Edits to a minibinder modelled against a DUF968 domain-containing protein

The starting design, a 94-residue minibinder, lay with its third and fourth helices against a DUF968 domain-containing protein from Gammaproteobacteria. All structures were computer models, and effects on binding were predicted from them, not measured.

Target sequence: MIPKSKAWRSERYLAWVRSLPCCMTGEEGCEAHHVIGLGWGLSGWGLKAPDSFVMPLTPWAHRMVHQRAEWQPWQVEWLQQTIRAGLTEFANDPDIREQLTHALAFIAAREGATA

Starting binder sequence: RRPLSREEFRRLYVQAMRDVARAAGRGAREVFDEDDEEDEEFFEEALRIHEKYWDDPDEFAAGLAAFLRKLARRKRISGKILAPITVRALILDR

Backbone model:
């Protein structure tokens, strides 16, 4: 039996994220990069993070985050900033708003343990 | 191709810091003050990274990642502002 993914998916949200400038370079032409490598249990083993856990990165910046551990910690702030902008953009979409609110709470739980 | 001279790289670095300050709503000297020894040390570190990696954008970007996080913490600048301005100025647009 192959397990099915239950992660939230929204093409509407991904399309909007692709329209944003790159978090690393400020350039247009972004992919919606799903968070990786932070030990959050959202990725790996064929698992992809929910679509609420994406950030806009150009193909070069996307490759840098995948290939260089030095850039992986930057994803936290970039993701939080993307989600906050999304809460403004989709204030009138209850499904997207709920998932973005949950994602922010999840990130805060992972980051707030130390301060 | 060749690495930028110290003077050429300094012009890019100072302009990037001015652009960061403007985007952050800060005075230019709050981000980079030419009379501040610590700010000069940040410039020197960025220069060393350039000298080592000038012809390899991937290695240069990797070298800058930790440097920029240190600078962001020291100056209390958002990574949303600091990273795109400096990566574009020092690596992509030079």
């Amino acid at each position: 039996m192959i397990p099915k993914s239950k992660a939230w998916r929204s093409e509407r949200y991904l399309a909007w994220v692709r329209s944003l400038p790159c978090c690393m370079t400020g350039e247009e032409g972004c992919e919606a990069h799903h968070v990786i490598g932070l030990g959050w249990g959202l990725s790996g083993w064929g698992l992809k993070a929910p679509d609420s856990f994406v950030m806009p990165l150009t193909p070069w910046a996307h490759r840098m985050v995948h290939q260089r551990a030095e850039w992986q910690p930057w994803q936290v702030e970039w993701l939080q900033q993307t989600i906050r902008a999304g809460l403004t953009e989709f204030a009138n979409d209850p499904d997207i708003r709920e998932q973005l609110t949950h994602a922010l709470a999840f990130i805060a739980a992972r980051e707030g343990a130390t301060a | 191709r060749r690495p930028l001279s110290r003077e050429e790289f300094r012009r890019l670095y100072v302009q990037a810091m001015r652009d960061v300050a403007r985007a952050a709503g800060r005075g230019a000297r709050e981000v980079f003050d030419e009379d501040d020894e610590e700010d000069e040390e940040f410039f020197e570190e960025a220069l060393r990274i350039h000298e080592k990696y000038w012809d390899d954008p991937d290695e240069f970007a990797a070298g800058l990642a930790a440097f920029l996080r240190k600078l962001a913490r020291r100056k209390r600048i958002s990574g949303k502002i600091l990273a795109p301005i400096t990566v574009r100025a020092l690596i992509l647009d030079r």

Binder helix 3 crossed the target's W60, W71 and W74, with binder D58 and E59 forming salt bridges to target R63 and R68. The following loop reached target E77 and Q81, and helix 4 ran back over the same tryptophans to the target loop around T25. Each round edited the parent sequence, the best design so far, and was compared with it. Edits were carried forward only where stated.

The first round made P57->A, L68->A and L92->M. Binder P57 had grazed target W60, L68 had rested on target W74, and L92 had lain against target T25 and W60. The set was predicted to be strongly affinity-reducing, and the variant could not be placed reliably. Shortening L68 may have uncovered W74, although no edit was tested separately.

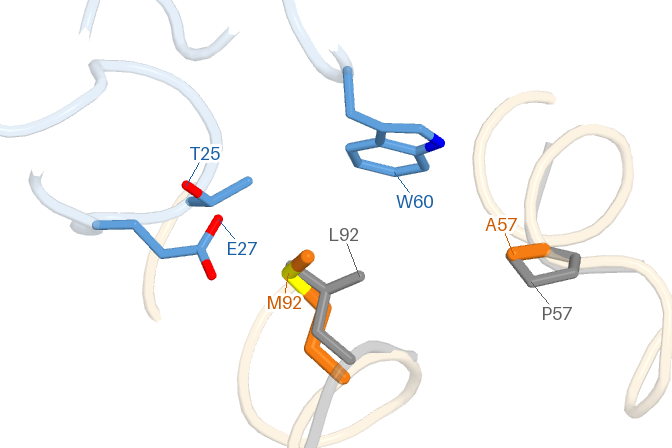
L92->M and P57->A near target T25, E27 and W60, with old side chains gray, new ones orange and target residues blue. Throughout, dashed lines are the polar contacts of just the one model drawn; the text counts only contacts that most of the models share.

The next round combined D58->F, R69->W and G79->W. Binder D58 had hydrogen-bonded to target W60, paired with R63 and touched M64. Binder R69 had covered target P73 and W74, and the G79 backbone had bonded to target E77. Following these edits, much weaker binding was predicted, with no dependable binding geometry. Three added aromatic rings may have crowded the interface.

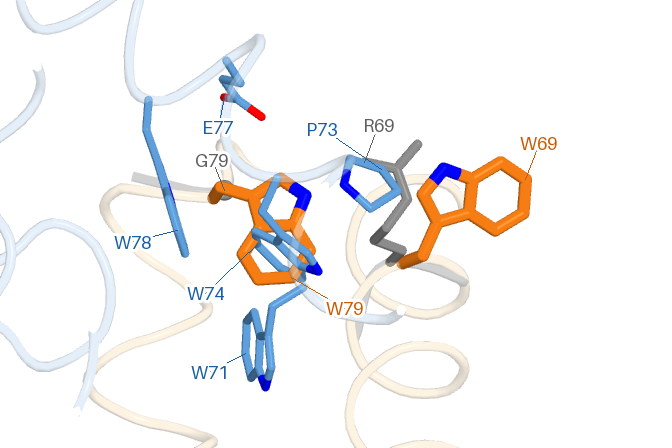
G79->W and R69->W overlaid on the parent's pose, with target W71, P73, W74, E77 and W78.

R88->T changed a helix 4 arginine that had hydrogen-bonded to the backbone of target T25. Given this edit, the binder was expected to bind far worse, and its position became uncertain. Threonine was probably too short to reach the target loop, and it also suits helices less well.

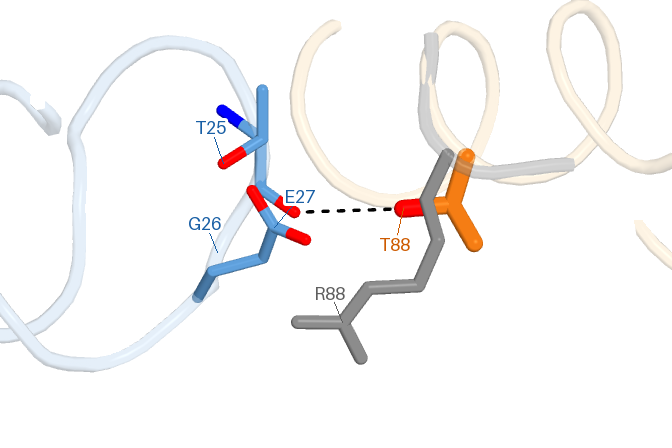
R88->T beside target T25, G26 and E27.

G79->W was then made alone, at the start of helix 4, where the glycine's backbone had bonded to target E77. It was classed as strongly affinity-reducing in the prediction, which gave no reliable complex. This edit could therefore account for the second round's result by itself. Glycine presumably allowed a close approach that a bulky ring prevented.

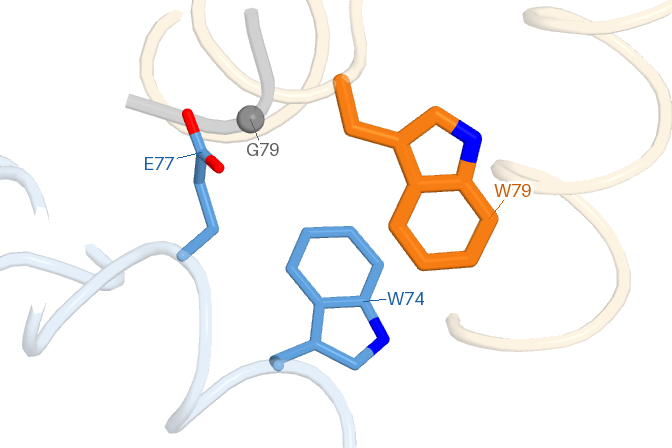
G79->W beside target W74 and E77.

D58->E, G79->D and P84->V altered the binder's contacts with target W60, R63 and M64, with E77, and with T25, respectively. With these edits, the binder was predicted to bind much less tightly and had no well-defined placement. Aspartate at position 79 may have crowded or repelled target E77, but the edits' effects could not be separated.

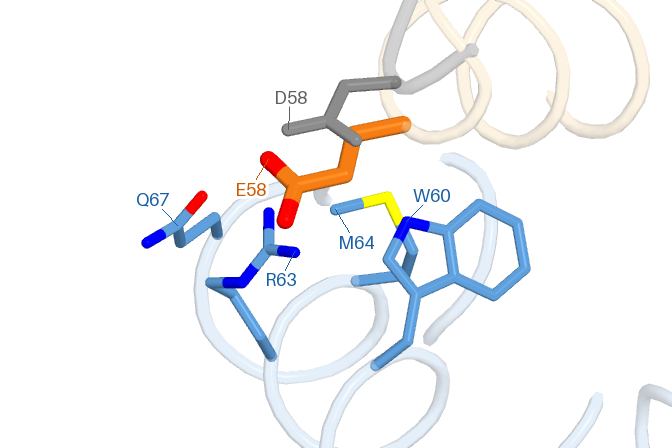
D58->E overlaid on the parent's pose, with target W60, R63, M64 and Q67.

P57->D, R69->P and S78->E followed. Binder P57 had only brushed target W60, R69 had lain over target P73 and W74, and loop residue S78 had hydrogen-bonded to target E77 and Q81. This variant was expected to bind better and became the parent sequence. Binder D57 still brushed W60, P69 kept contact with W74, and the K80 backbone gained a hydrogen bond to E77. Binder E78, however, lost the serine's bonds and sat near the like-charged E77. These contacts did not clearly explain the gain, and no single edit could be credited.

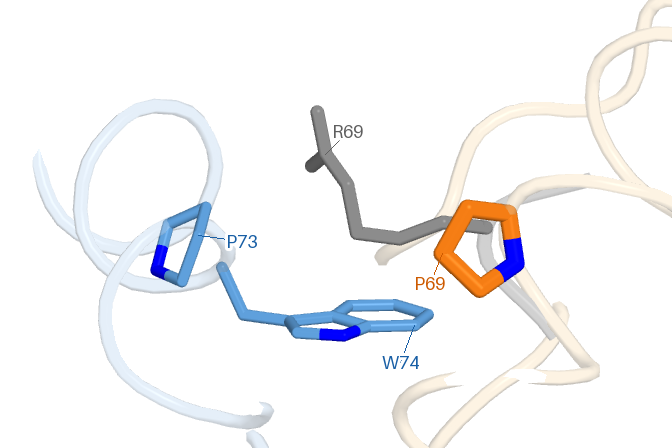
R69->P beside target P73 and W74.

A65->E, L68->I and A83->G changed three binder residues that had touched target W74. A65 had bonded to it through the backbone while also lying against target E70 and W71. The predicted effect was a large loss of affinity, without a trustworthy pose. Glutamate may have been too large and too acidic beside E70, and glycine could have loosened helix 4.

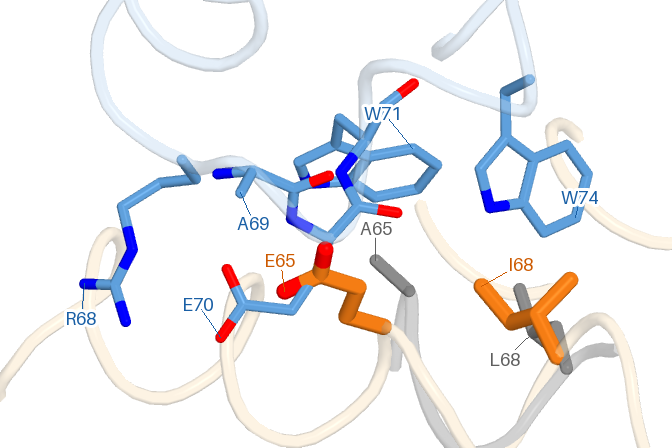
A65->E and L68->I overlaid on the parent's pose, with target R68, A69, E70, W71 and W74.

The next edits were D57->L, D58->E and L68->F. Binder D57 had skimmed target W60, D58 had bonded to W60 and touched M64, and L68 had rested on target W74. Following them, far looser binding was predicted, and the model found no convincing placement. Phenylalanine may not have fitted the leucine's space, though this was not tested alone.

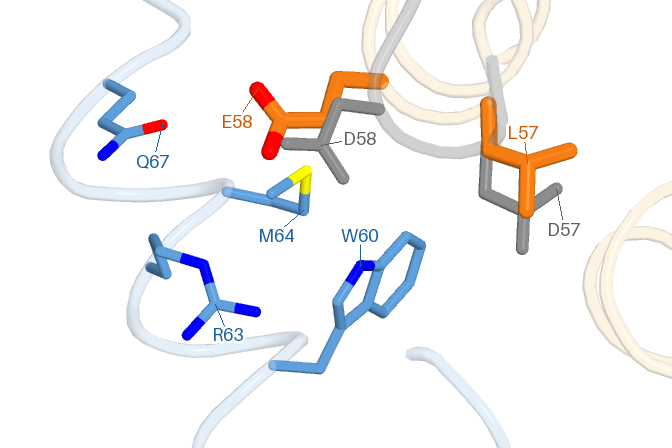
D58->E and D57->L near target W60, R63, M64 and Q67.

A65->L, P84->K and R88->Q came together. Binder A65 had nestled against target E70, W71 and W74, P84 had met target T25, and R88 by now only skirted target T25, G26 and E27. So edited, the binder was expected to bind far worse, and its pose was unresolved. Larger side chains at 65 and 84 may have held the helices off the surface, and losing the arginine may have contributed.

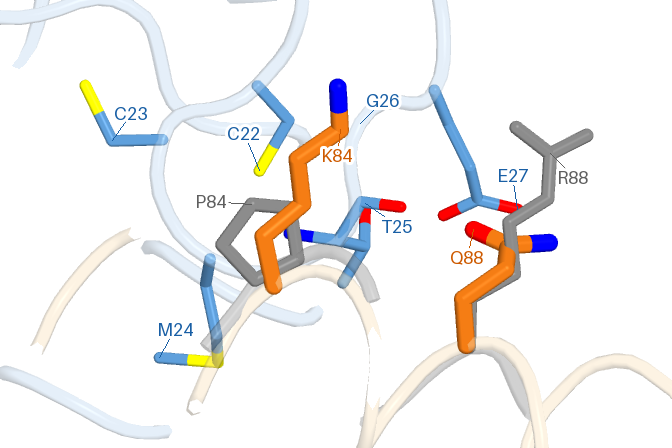
P84->K and R88->Q overlaid on the parent's pose, with the target loop from C22 to E27.

P69->S, A83->D and P84->E replaced two binder residues lying on target W74 and, at 84, one lying on target T25. The combination was predicted to reduce affinity sharply and yielded no credible complex. Exchanging compact nonpolar groups for polar ones plausibly made these contacts costly, since burying a carboxylate strips it of water.

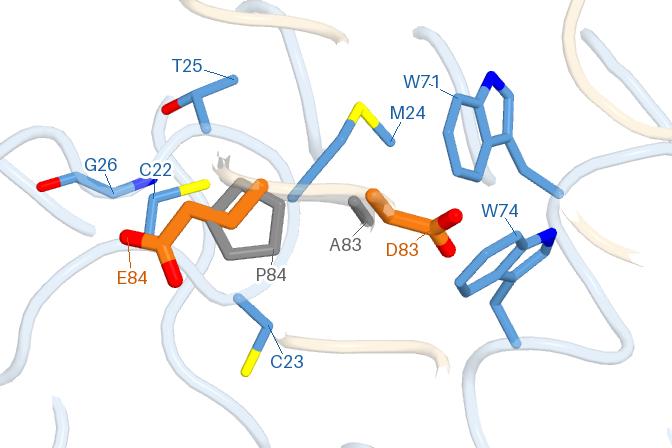
P84->E and A83->D overlaid on the parent's pose, with target C22 to G26, W71 and W74.

V87->F enlarged a helix 4 residue seated against target W60 and W71. After this edit, the binder was predicted to bind much less tightly and could not be positioned with confidence. The two tryptophans apparently left room for valine but not for another ring.

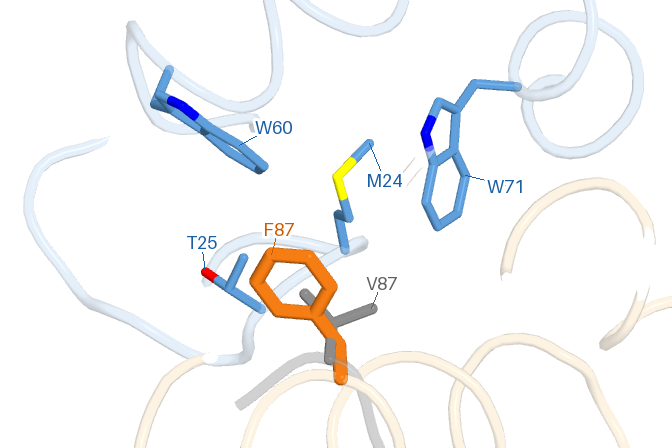
V87->F among target M24, T25, W60 and W71.

E78->M removed the binder loop's negative charge next to target E77. The variant was expected to bind about as well as the parent sequence, which was retained. Methionine made only glancing contact with E77, while binder A61 lost contact with target W71 and binder L92 with target W60. Either the repulsion had cost little, or these losses offset its relief.

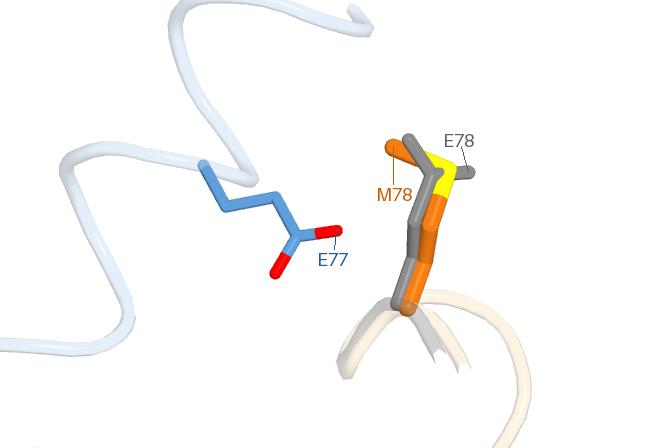
E78->M beside target E77.

D58->E, A61->S and A66->K all fell in helix 3. Binder D58 had bonded to target W60 and touched M64, A61 had lain against target W60 and W71 with a backbone bond to W71, and A66 had lacked a steady contact. The set was predicted to be affinity-enhancing and gave the new parent sequence. Binder E58 reached target M64, Q67 and R68, forming a salt bridge with R68. Binder S61 touched M64 and added a side-chain hydrogen bond to W71, and K66 lay against target E70. Elsewhere, binder A62, V87 and I91 gained contacts with target E70, M24 and W60, respectively. The added polar pairing plausibly helped, but credit belonged to the set. D58->E had appeared in two poorly scoring combinations, which evidently had not ruled it out.

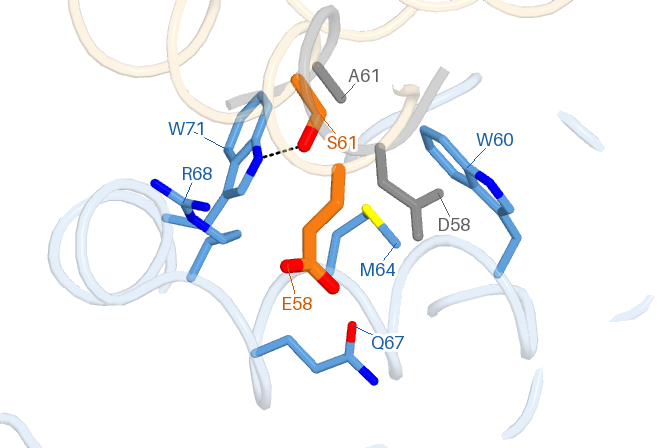
D58->E and A61->S among target W60, M64, Q67, R68 and W71.

E58->V, A65->L and G79->E were made next. Binder E58 had paired with target R68 and touched M64 and Q67, A65 had sat against target E70, W71 and W74, and G79 had lightly contacted target W74 and E77. Following these edits, much weaker binding was predicted, with no reliable pose. Valine could not form the salt bridge, and the other two edits added bulk where space was probably scarce.

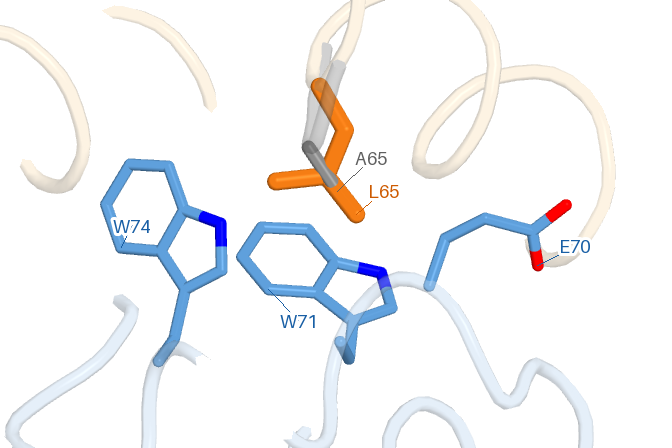
A65->L beside target E70, W71 and W74.

Another round made D57->N, A62->R and R88->F. Binder D57 had rested on target W60, A62 had met target R68 and E70, and R88 had grazed the target loop from T25 to E27. This binder was expected to bind far worse, and its placement was doubtful. Arginine at 62 may have repelled target R68, while phenylalanine at 88 offered the loop no side-chain hydrogen-bond donor.

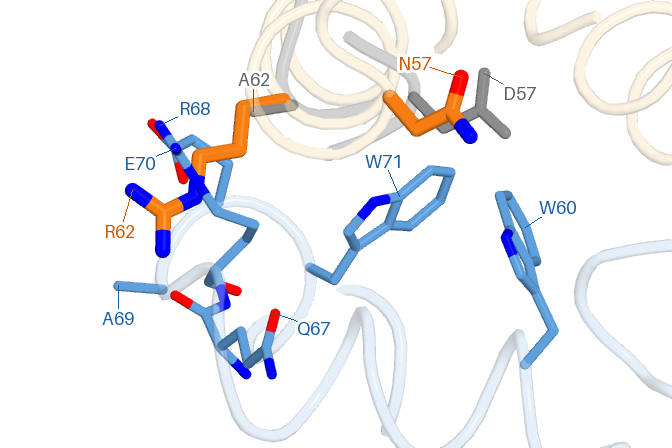
A62->R and D57->N overlaid on the parent's pose, with target W60 and Q67 to W71.

E59->F, S61->P and L68->V replaced the binder residues that had formed a salt bridge with target R68, bonded to target W71 and covered target W74, respectively. The prediction was strongly affinity-reducing, and no dependable complex emerged. Phenylalanine could not pair with the arginine, and proline lacked serine's hydroxyl and may have distorted the helix. Any of the three edits could have contributed.

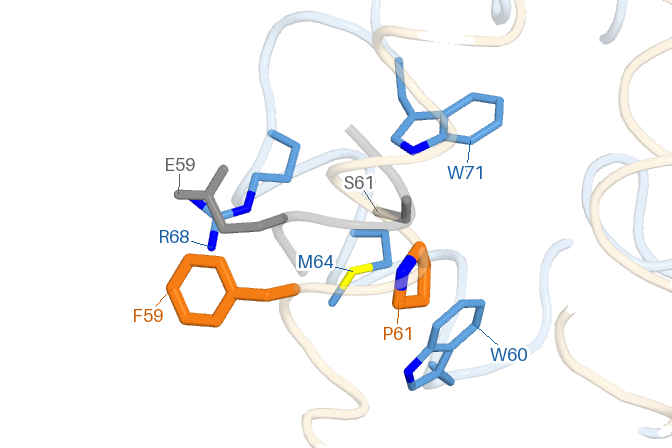
S61->P and E59->F near target W60, M64, R68 and W71.

K80->Y changed a helix 4 residue that had lain against target Q81 and bonded to target E77 through its backbone. With this edit, tighter binding was predicted, and the variant became the parent sequence. Tyrosine kept both interactions. Binder S61 gained contact with target W60 as binder I91 lost it, and binder R88 formed a hydrogen bond to the backbone of target G26. The ring may have given Q81 a broader surface and slightly reseated the binder.

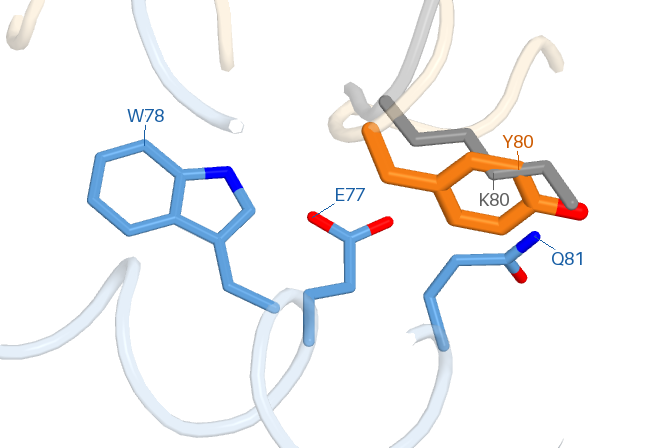
K80->Y beside target E77, W78 and Q81.

R88->K kept the positive charge of the binder residue that had bonded to the backbone of target G26. Given this edit, the binder was expected to bind far worse. It adopted a different pose, in which lysine had no steady target contact. Charge alone thus seemed insufficient, and the reach and multiple hydrogen-bond donors of arginine probably mattered.

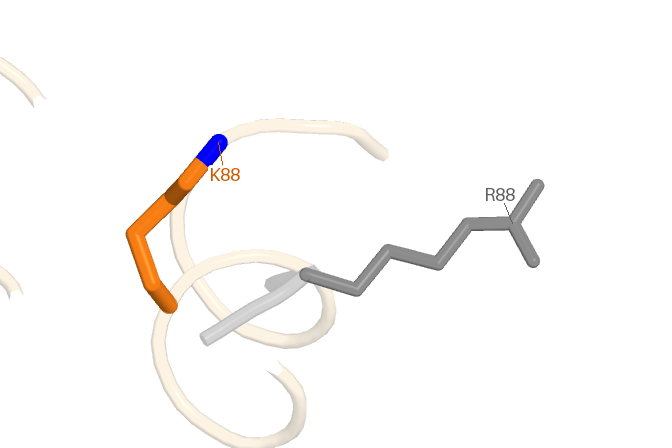
R88->K with the old binder overlaid on the new pose, and no target residue near enough to be drawn.

A62->Y enlarged a helix 3 residue that had touched target R68 and E70. The edit was predicted to be roughly affinity-neutral and was not kept. Tyrosine additionally reached target M64 and W71, but binder E58 lost its salt bridge to R68 and binder V87 its contact with target W60. The gains and losses seemed to cancel.

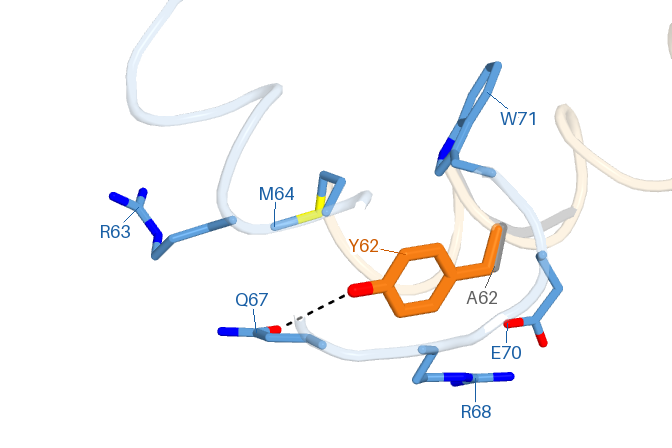
A62->Y among target R63, M64, Q67, R68, E70 and W71.

The best design overall carried P57->D, D58->E, A61->S, A66->K, R69->P, S78->E and K80->Y. It was predicted to bind far better than the starting design, with a confidently modelled interface.

Final binder sequence: RRPLSREEFRRLYVQAMRDVARAAGRGAREVFDEDDEEDEEFFEEALRIHEKYWDDDEEFSAGLAKFLPKLARRKRIEGYILAPITVRALILDR

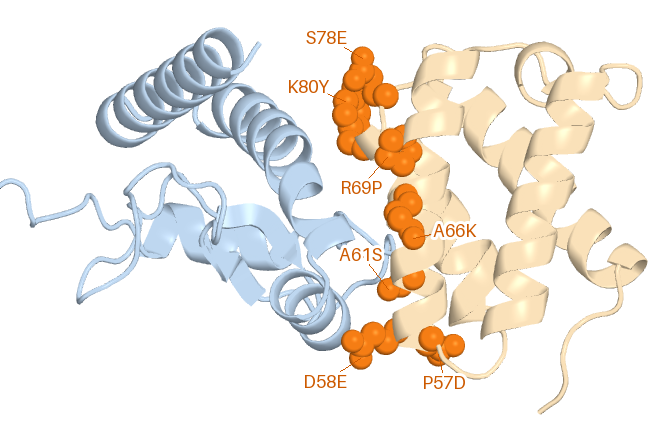
The final complex, with the target pale blue, the binder pale orange and side chains that differ from the start as orange spheres.

The predictions favored a close fit of small or aliphatic side chains over target W60, W71 and W74, supplied by binder A65, L68, P69, A83 and V87, with P84 and L92 against target T25. Around this core they favored acidic binder residues at 58 and 59 facing target R68, serine at 61 bonding to target W71, and lysine at 66 beside target E70, although none was tested alone. Single edits supported glycine at binder 79, tyrosine at 80 against target Q81, valine at 87, and arginine at 88 reaching the target loop backbone. Binder position 62 tolerated tyrosine, and 78 tolerated methionine, without gain.

The clearest things to avoid, according to the predictions, were large rings at binder 79 or 87 and replacement of binder R88, even by lysine. Every variant altered at binder 65, 68, 83 or 84 also fared much worse, though always alongside other edits, so the case for preserving those compact nonpolar residues was less direct.